Mutating a nanobody against a Cardiobacterium DUF1007 family protein

Our target is a DUF1007 family protein from Cardiobacterium, possibly a single domain of it: MKTPLLLLLYPALALAHPHQWIDLRITPETDASGALIALHESWEFDPYSSEVLLQRNQDAVALAQFKKDIDQFFADQRGFTYSQTLTFAAPRDTKIDTSGGILRYHYTLPLTQPARGALQFKIYENSYYMDVTYAADQTKQWDNGCRLTIREANPSAEEEELAASFDQNAQAPAGLGAVFAQTSELQCSE

Our starting binder is a nanobody of 124 residues: QVQLQESGGGLVQAGGSLRLSCAASGRTSSIKAVGWFRQAPGKEREFVAAVKWRFGFTYYADSVKGRFTISRDNAKNTVFLQMNSLKPEDTAVYYCAGQLENRYLDYPEDYDYWGKGTQVTVSS

A model of the two together, with the target as the first chain:
């Protein structure tokens, strides 16, 4: 990775992780039996991060390269902690949307096997450079029968202090993002 | 729906201190940030300070840096504005506001819910 996505124009404000804030939206996809077969994910960046990242990538050549970089970043750094039985195939249909000057990154994350029952998971960025939370308008019941419940993270004061110790140039331990991730429960079938 | 209620306003002499509170109720898990704004008579509402709801990142207007401190009480769904070294020009109605999406922190238009305001008067 030649240009880390994590670089921002706020070094005087780089006091603590996180440095970017994400509004997350998901949509579950089911098969005809009602089992979960994929998640569609939309990661919407805060306007400060959007402004910086889009200013750097205004022409078509730069934007095409940025797309490659963000695809690699999400392959490497997106964290996902599941209950024991879920596995995923590679993301597909990755897209950047820049409408309204806000950076949105979309993809579909297929399961290798259809999943049933209540599924608990966390979606996060591994180093906690990004704070990932569900958007206020996140759909929680779908016509395909899926239902989503979201529980807030409860980090200790020590864990919060650890995150605050990393400026934008520091390398945080892997898995720090999971500590601050909301817990999702998704049920699409019995 | 989120409801916001300010308290702690009042009359204080220049050089004094006040602590404002903003109590949030309702669907507070949807809040991404809380901001304080103020409006003096005949002036536009101006940004004072903001804090991210979950984990502690703060922003301040230049005019209050070093004098005001915004904080959040983890257990009480409450945001505080500690105002020290108050000046007559700090006299205003102070409003707290809640943001539901990760937007700019210093624009009133980017906030979705507003308290009714509390008067702060700083005498010379």
């Amino acid at each position: 990775m030649k240009t880390p996505l994590l670089l921002l124009l706020y070094p005087a404000l780089a006091l603590a992780h996180p440095h970017q804030w994400i509004d997350l939206r998901i949509t579950p996809e089911t098969d005809a039996s009602g089992a979960l077969i994929a998640l569609h994910e939309s990661w919407e960046f805060d306007p400060y991060s959007s402004e910086v990242l889009l200013q750097r990538n205004q022409d078509a050549v730069a934007l095409a390269q940025f797309k490659k970089d963000i695809d690699q970043f999400f392959a490497d750094q997106r964290g996902f902690t599941y209950s024991q039985t879920l596995t995923f195939a590679a993301p597909r249909d990755t897209k950047i949307d820049t409408s309204g000057g806000i950076l949105r990154y979309h993809y579909t994350l297929p399961l290798t096997q259809p999943a049933r029952g209540a599924l608990q998971f966390k979606i996060y960025e591994n180093s906690y450079y990004m704070d990932v939370t569900y958007a206020a308008d996140q759909t929680k019941q779908w016509d395909n029968g899926c239902r989503l419940t979201i529980r807030e993270a409860n980090p200790s004061a020590e864990e919060e202090e650890l995150a605050a110790s990393f400026d934008q140039n520091a390398q945080a331990p892997a898995g720090l993002g999971a500590v601050f991730a909301q817990t999702s429960e998704l049920q699409c079938s019995e | 729906q989120v409801q916001l209620q300010e308290s702690g306003g009042g009359l204080v002499q220049a050089g004094g201190s006040l602590r404002l509170s903003c109590a949030a109720s309702g669907r507070t898990s949807s809040i991404k940030a809380v901001g304080w704004f103020r409006q003096a008579p005949g002036k536009e509402r101006e940004f004072v300070a903001a804090v991210k709801w979950r984990f502690g990142f703060t922003y301040y207007a230049d005019s209050v840096k070093g004098r005001f401190t915004i904080s959040r009480d983890n257990a009480k769904n409450t945001v505080f504005l500690q105002m020290n070294s108050l000046k007559p020009e700090d006299t205003a109605v102070y409003y707290c506001a809640g943001q539901l999406e990760n937007r700019y922190l210093d624009y009133p238009e980017d906030y979705d819910y507003w308290g009714k305001g509390t008067q702060v008067t700083v005498s010379s």

Residues are numbered sequentially along each chain, without an antibody scheme. Every structure here is generated by a model, and every effect on binding is predicted from those structures rather than measured.

The site on the target has a strand region carrying Trp21, Asp23, Arg25, Asp131, Thr133 and Tyr134, with Ala135, Ala136 and Asp137 in a loop alongside. A helix presents Pro47, Tyr48 and Glu51, and another patch includes Glu152, Glu160 and Phe180. The nanobody brings all three of its binding loops, CDR1, CDR2 and CDR3, to this largely acidic and aromatic surface. At each step we mutate the running best, initially the starting design, and compare the variant with it.

Step 1. We mutate the binder's tyrosine 104 to alanine, and predicted affinity decreases sharply. In the starting design this CDR3 tyrosine rests against the target's Pro47 and Tyr48 and hydrogen-bonds to Glu51. Alanine has neither the ring nor the hydroxyl, and the model can no longer place the binder with confidence. Since this is the only mutation, we can infer that Tyr104 is an anchor on the helix. We keep the starting design.

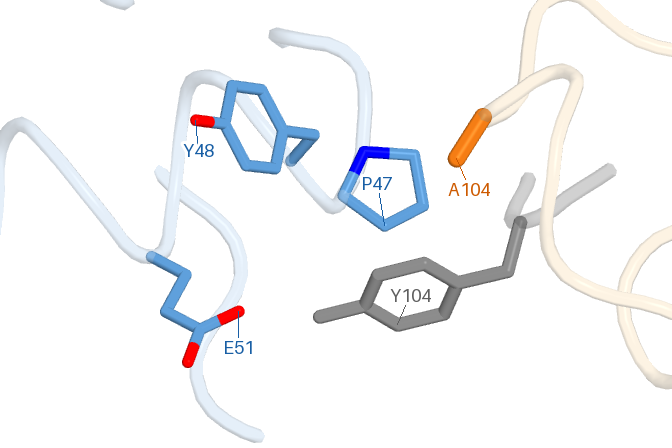
Tyrosine 104 to alanine beside the target's Pro47, Tyr48 and Glu51, with the old side chain gray, the new one orange and target residues blue, as in all the close-ups. These views use one predicted model apiece and draw its polar contacts as dashes; only those that persist from model to model count as bonds in the text.

Step 2. Serine 30 to glycine, together with phenylalanine 55 to threonine, is computed to be strongly unfavorable. Ser30, in CDR1, only grazes the target's Ala136, whereas Phe55, in CDR2, lies against the target's Pro155, Glu160 and Phe180. The variant has no reliable docked position, so we have no new contacts to read. Threonine is smaller and branched, and glycine can loosen a loop, but we cannot tell which mutation is responsible. Both are dropped.

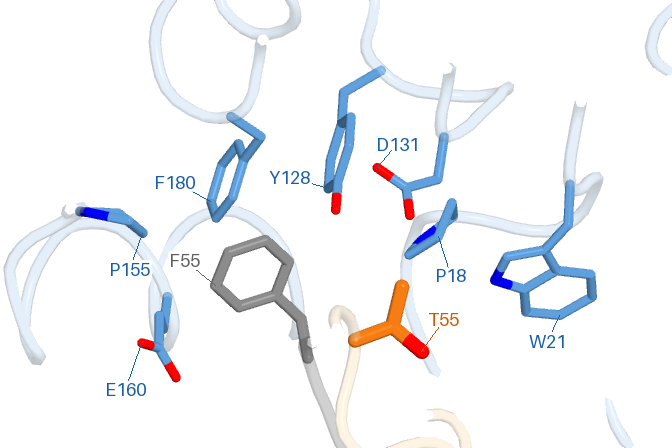
Phenylalanine 55 to threonine, laid onto the earlier design's pose, with target residues including Pro155, Glu160 and Phe180.

Step 3. Next come lysine 52 to arginine and leucine 100 to glycine, and predicted affinity decreases by a wide margin. Position 52, in CDR2, leans on the target's Trp21 with either side chain. Position 100, in CDR3, brushes the target's Ala136 both before and after, and the binder's Ser30 now settles against that alanine. These contacts do not explain so large a loss, and the pair is set aside.

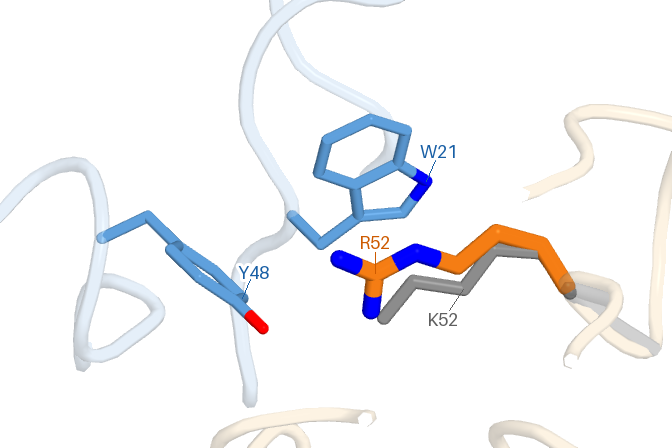
Lysine 52 to arginine, with the target's Trp21 and Tyr48.

Step 4. Glutamate 101 to leucine with tyrosine 104 to methionine is computed to be highly unfavorable. Glu101, in CDR3, has mixed surroundings: it forms a salt bridge with the target's Arg25 but sits near the like charges of Asp23 and Asp137. Leucine gives up both attraction and repulsion and lies against Asp23 and Ala135. Met104 still covers the target's Pro47 and Tyr48, but the hydrogen bond to Glu51 is gone. That loss would fit step 1, although the leucine may contribute too. The running best is unchanged.

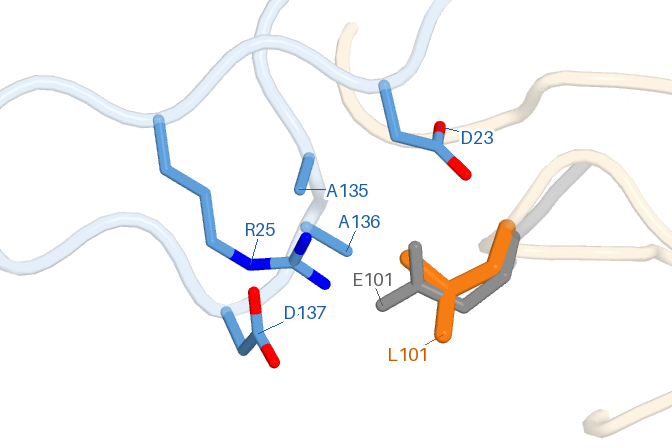
Glutamate 101 to leucine among the target's Asp23, Arg25, Ala135, Ala136 and Asp137.

Step 5. With aspartate 106 to tyrosine, predicted affinity decreases steeply. This CDR3 aspartate makes only glancing contact with the target's Tyr48, and with tyrosine in its place the modelled complex becomes uncertain. So light a contact does not account for the result. Perhaps the ring is too bulky here, or the aspartate helps shape the loop. Asp106 stays.

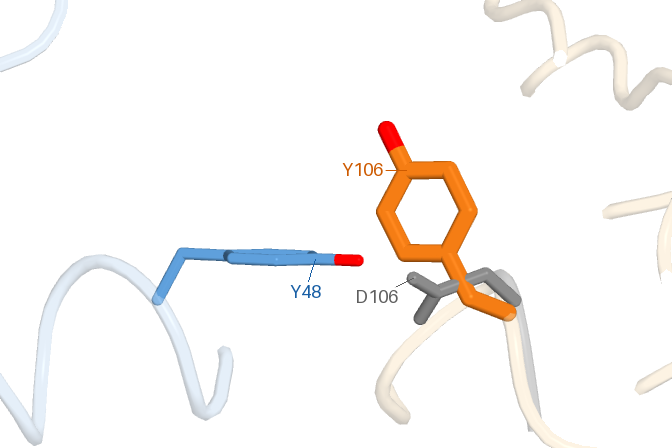
Aspartate 106 to tyrosine, laid onto the earlier design's pose, beside the target's Tyr48.

Step 6. Arginine 103 to tyrosine is computed to be very unfavorable. Arg103, also in CDR3, just skims the target's Pro47 and Tyr48, and the variant cannot be docked convincingly. The direct contacts offer little explanation, though giving up a positive charge near an acidic surface could plausibly be costly. We retain the arginine.

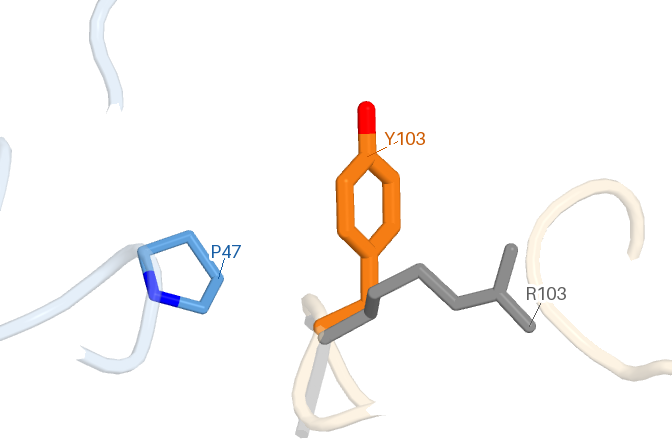
Arginine 103 to tyrosine, laid onto the earlier design's pose, beside the target's Pro47.

Step 7. We combine serine 30 to phenylalanine with tyrosine 104 to leucine, and predicted affinity decreases greatly. A large ring replaces the small serine at the edge of the target's Ala136. Leucine, meanwhile, cannot reproduce the tyrosine's flat face against Pro47 and Tyr48 or its hydrogen bond to Glu51. The model finds no dependable arrangement. This agrees with the earlier results at position 104, but Phe30 could share the blame, and neither mutation goes forward.

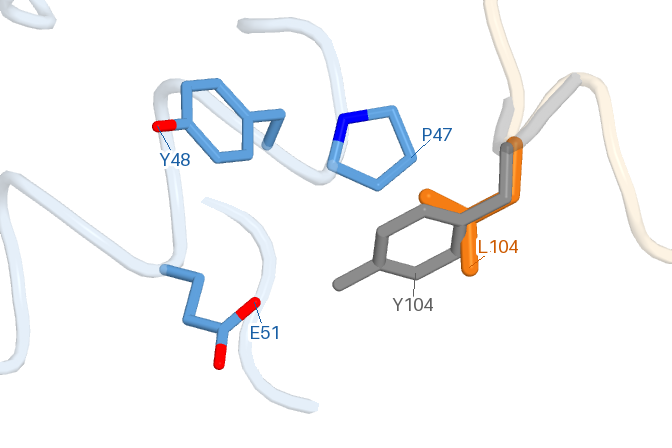
Tyrosine 104 to leucine, with the target's Pro47, Tyr48 and Glu51.

Step 8. Arginine 54 to asparagine is computed to be unfavorable. From CDR2, Arg54 forms salt bridges with the target's Asp131 and Glu152, lies along Thr133 and hydrogen-bonds to the backbone of Phe180. The shorter, neutral asparagine holds on only to Asp131, through a hydrogen bond and close contact. The binder's Ser29 picks up Glu152, apparently without making up the difference. We infer that this acidic pocket prefers a long, positive side chain, and we keep Arg54.

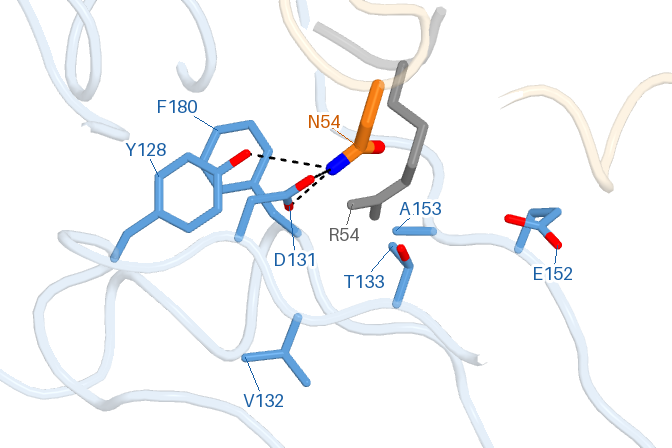
Arginine 54 to asparagine, with target residues including Asp131, Thr133, Glu152 and Phe180.

Step 9. When we mutate arginine 27 to tyrosine and arginine 54 to isoleucine, predicted affinity decreases dramatically. Arg27, in CDR1, has no consistent contact with the target. Isoleucine at 54 can supply none of the arginine's salt bridges or side-chain hydrogen bonds, and the binder's placement becomes unreliable. Step 8 makes position 54 the likelier cause, though this pair does not isolate it. We discard both.

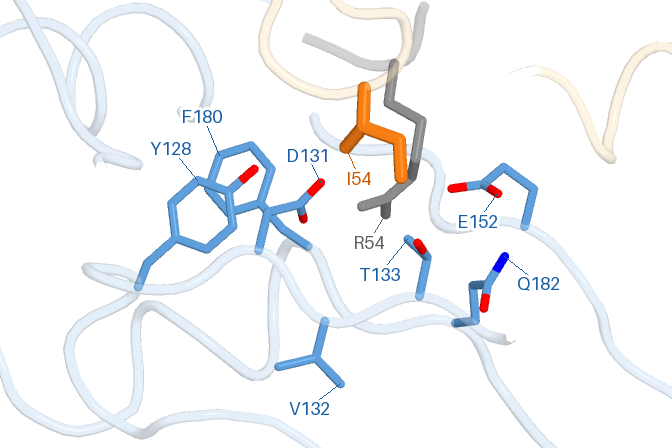
Arginine 54 to isoleucine, laid onto the earlier design's pose, with target residues including Asp131, Thr133, Glu152 and Phe180.

Step 10. Arginine 27 to lysine leaves predicted affinity essentially unchanged. Where the arginine has no regular partner, the lysine comes near the target's Lys140, a like charge. Flexible side chains at the rim of an interface can often tolerate this, presumably because water screens them. With nothing gained, the starting design remains the running best.

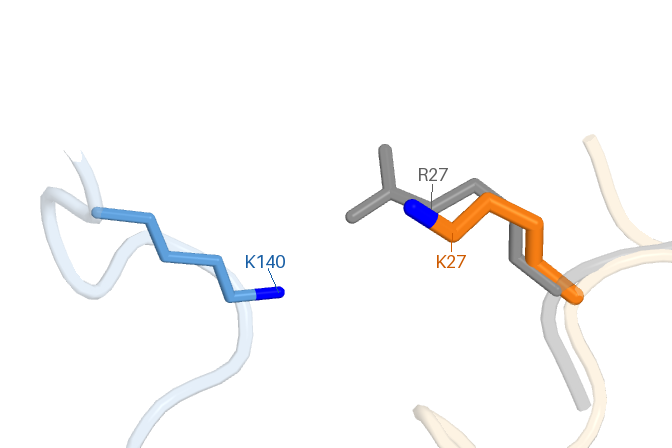
Arginine 27 to lysine near the target's Lys140.

Step 11. Serine 30 to threonine plus aspartate 106 to valine is computed to be unfavorable. Thr30 loses the serine's faint contact with the target's Ala136, while Val106 grazes the target's Tyr48 much as the aspartate does. The contacts change too little to explain the decrease. Both new side chains branch close to the backbone and might disturb their loops, but that is conjecture. Neither is kept.

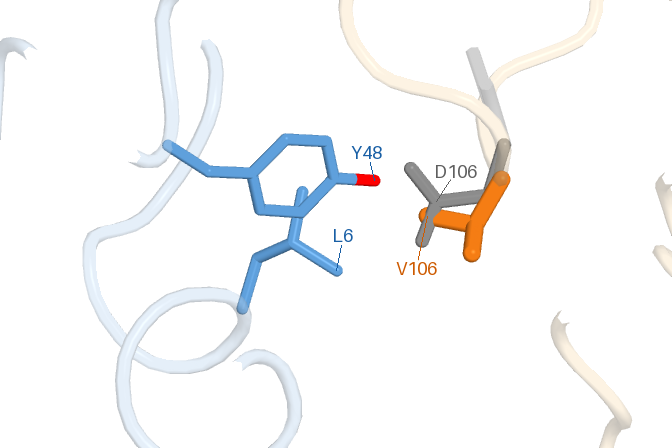
Aspartate 106 to valine, with the target's Leu6 and Tyr48.

Step 12. We mutate lysine 52 to arginine by itself, and predicted affinity increases. Both side chains rest on the target's Trp21, and the binder's Phe57 gains a contact with the target's Pro18. Arginine's flat, charged end can stack well on a tryptophan ring, which may explain the benefit. Looking back, the loss in step 3 now points to Gly100, alone or in combination with the arginine. The Arg52 variant becomes the running best.

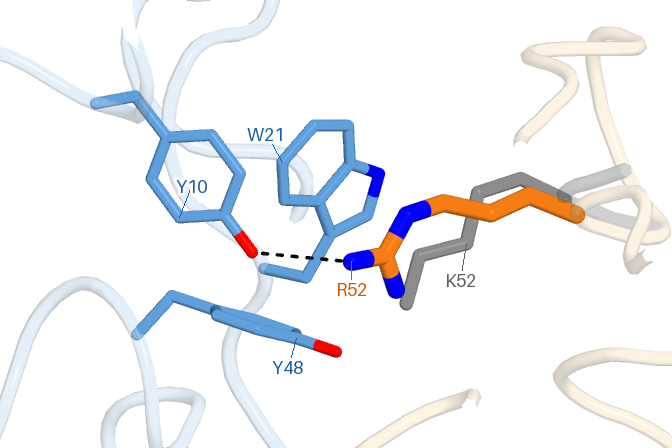
Lysine 52 to arginine, with the target's Tyr10, Trp21 and Tyr48.

Step 13. Arginine 52 to tyrosine with leucine 105 to phenylalanine is computed to be severely unfavorable. Tyr52 still meets the target's Trp21. In CDR3, Phe105 preserves the leucine's backbone hydrogen bond to the target's Tyr48 and adds contact with that residue. But the binder shifts on the target, and its Arg103 loses the salt bridges it makes to Asp23 and Glu44 in the running best. A local gain seems to come at the expense of the overall fit, though we cannot say which ring causes the shift. We stay with Arg52 and Leu105.

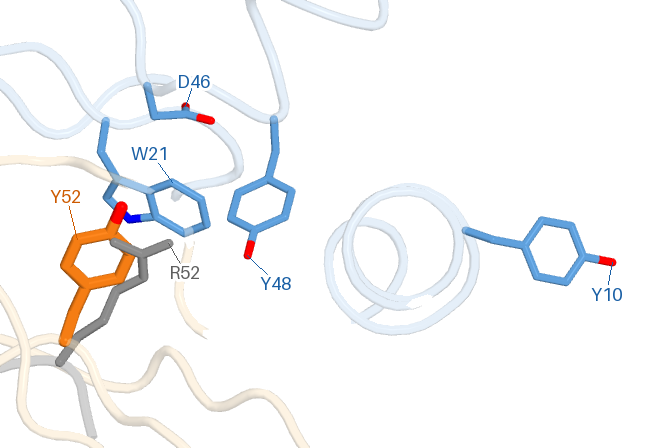
Arginine 52 to tyrosine, with the target's Tyr10, Trp21, Asp46 and Tyr48.

Step 14. With phenylalanine 55 to glycine and glutamate 101 to asparagine, predicted affinity increases. Gly55 gives up the ring's contacts with the target's Tyr128, Pro155, Glu160 and Phe180, and only brushes Pro18. Glu101, in the running best, bridges to the target's Arg25 but lies near the acidic Asp23 and Glu44. Asn101 instead nestles against Asp23 and Ala135 and hydrogen-bonds to the backbone of Ala136. Elsewhere, the binder's Arg54 loses its salt bridge to Glu152 but gains a backbone hydrogen bond to Trp21. Its Ser29 reaches Glu152, its Phe57 leaves Pro18, and its Arg27 approaches Lys140. The gain could come from a better fit at 101, a more pliable CDR2, or both. Evidently Phe55 is dispensable in this setting, whatever causes the loss in step 2. Both mutations enter the running best.

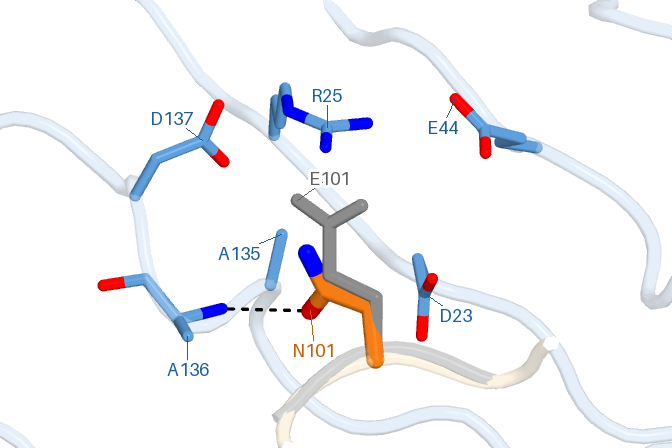
Glutamate 101 to asparagine among the target's Asp23, Arg25, Glu44, Ala135, Ala136 and Asp137.

Step 15. Asparagine 101 to aspartate is computed to be about neutral. Aspartate keeps the contacts with the target's Asp23 and Ala135 and the hydrogen bond to the backbone of Ala136, against which it now also rests, but it puts a negative charge near Asp23. The binder's Asp106 gains a hydrogen bond to the target's Tyr48, while its Asn102 loses touch with Asp46. Since the charge returns at no clear cost, length and backbone bonding may matter more here than neutrality. We keep Asn101.

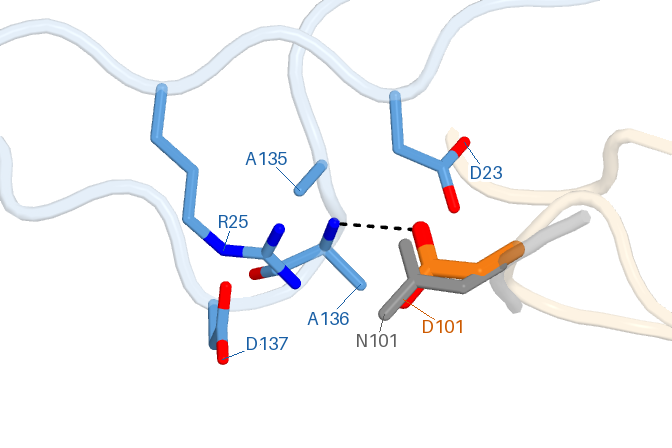
Asparagine 101 to aspartate among the target's Asp23, Arg25, Ala135, Ala136 and Asp137.

The best design overall is the one from step 14, carrying lysine 52 to arginine, phenylalanine 55 to glycine and glutamate 101 to asparagine. Its interface is modelled with confidence, and its predicted affinity is far higher than that of the starting design.

Here is its sequence: QVQLQESGGGLVQAGGSLRLSCAASGRTSSIKAVGWFRQAPGKEREFVAAVRWRGGFTYYADSVKGRFTISRDNAKNTVFLQMNSLKPEDTAVYYCAGQLNNRYLDYPEDYDYWGKGTQVTVSS

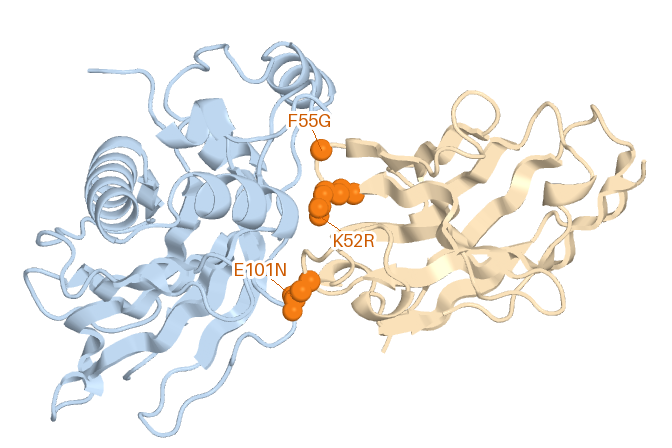
The whole final complex, with the target pale blue, the binder pale orange and the side chains that differ from the start as orange spheres.

So what does this target want from a binder? The predictions favor tyrosine at binder position 104, covering the target's Pro47 and Tyr48 and bonding to Glu51. They favor arginine at 54, reaching Asp131 and the backbone of Phe180, and arginine over lysine at 52, against Trp21. At 101 they accept a short polar side chain, asparagine or aspartate, that bonds to the backbone of Ala136. Asparagine there is favorable alongside glycine at 55, with the credit undivided. The binder's Lys32 and Asn102 both engage the target's Asp23, and its Phe57 flanks Trp21, though none of these is tested by mutation.

The predictions argue against replacing the binder's Tyr104 or Arg54, against tyrosine at 103 or 106, and, less directly, against glycine at 100 and the pairing of aromatic rings at 52 and 105. They also favor caution with CDR3 residues that seem hardly to touch the target, since mutating them can unsettle the whole modelled complex.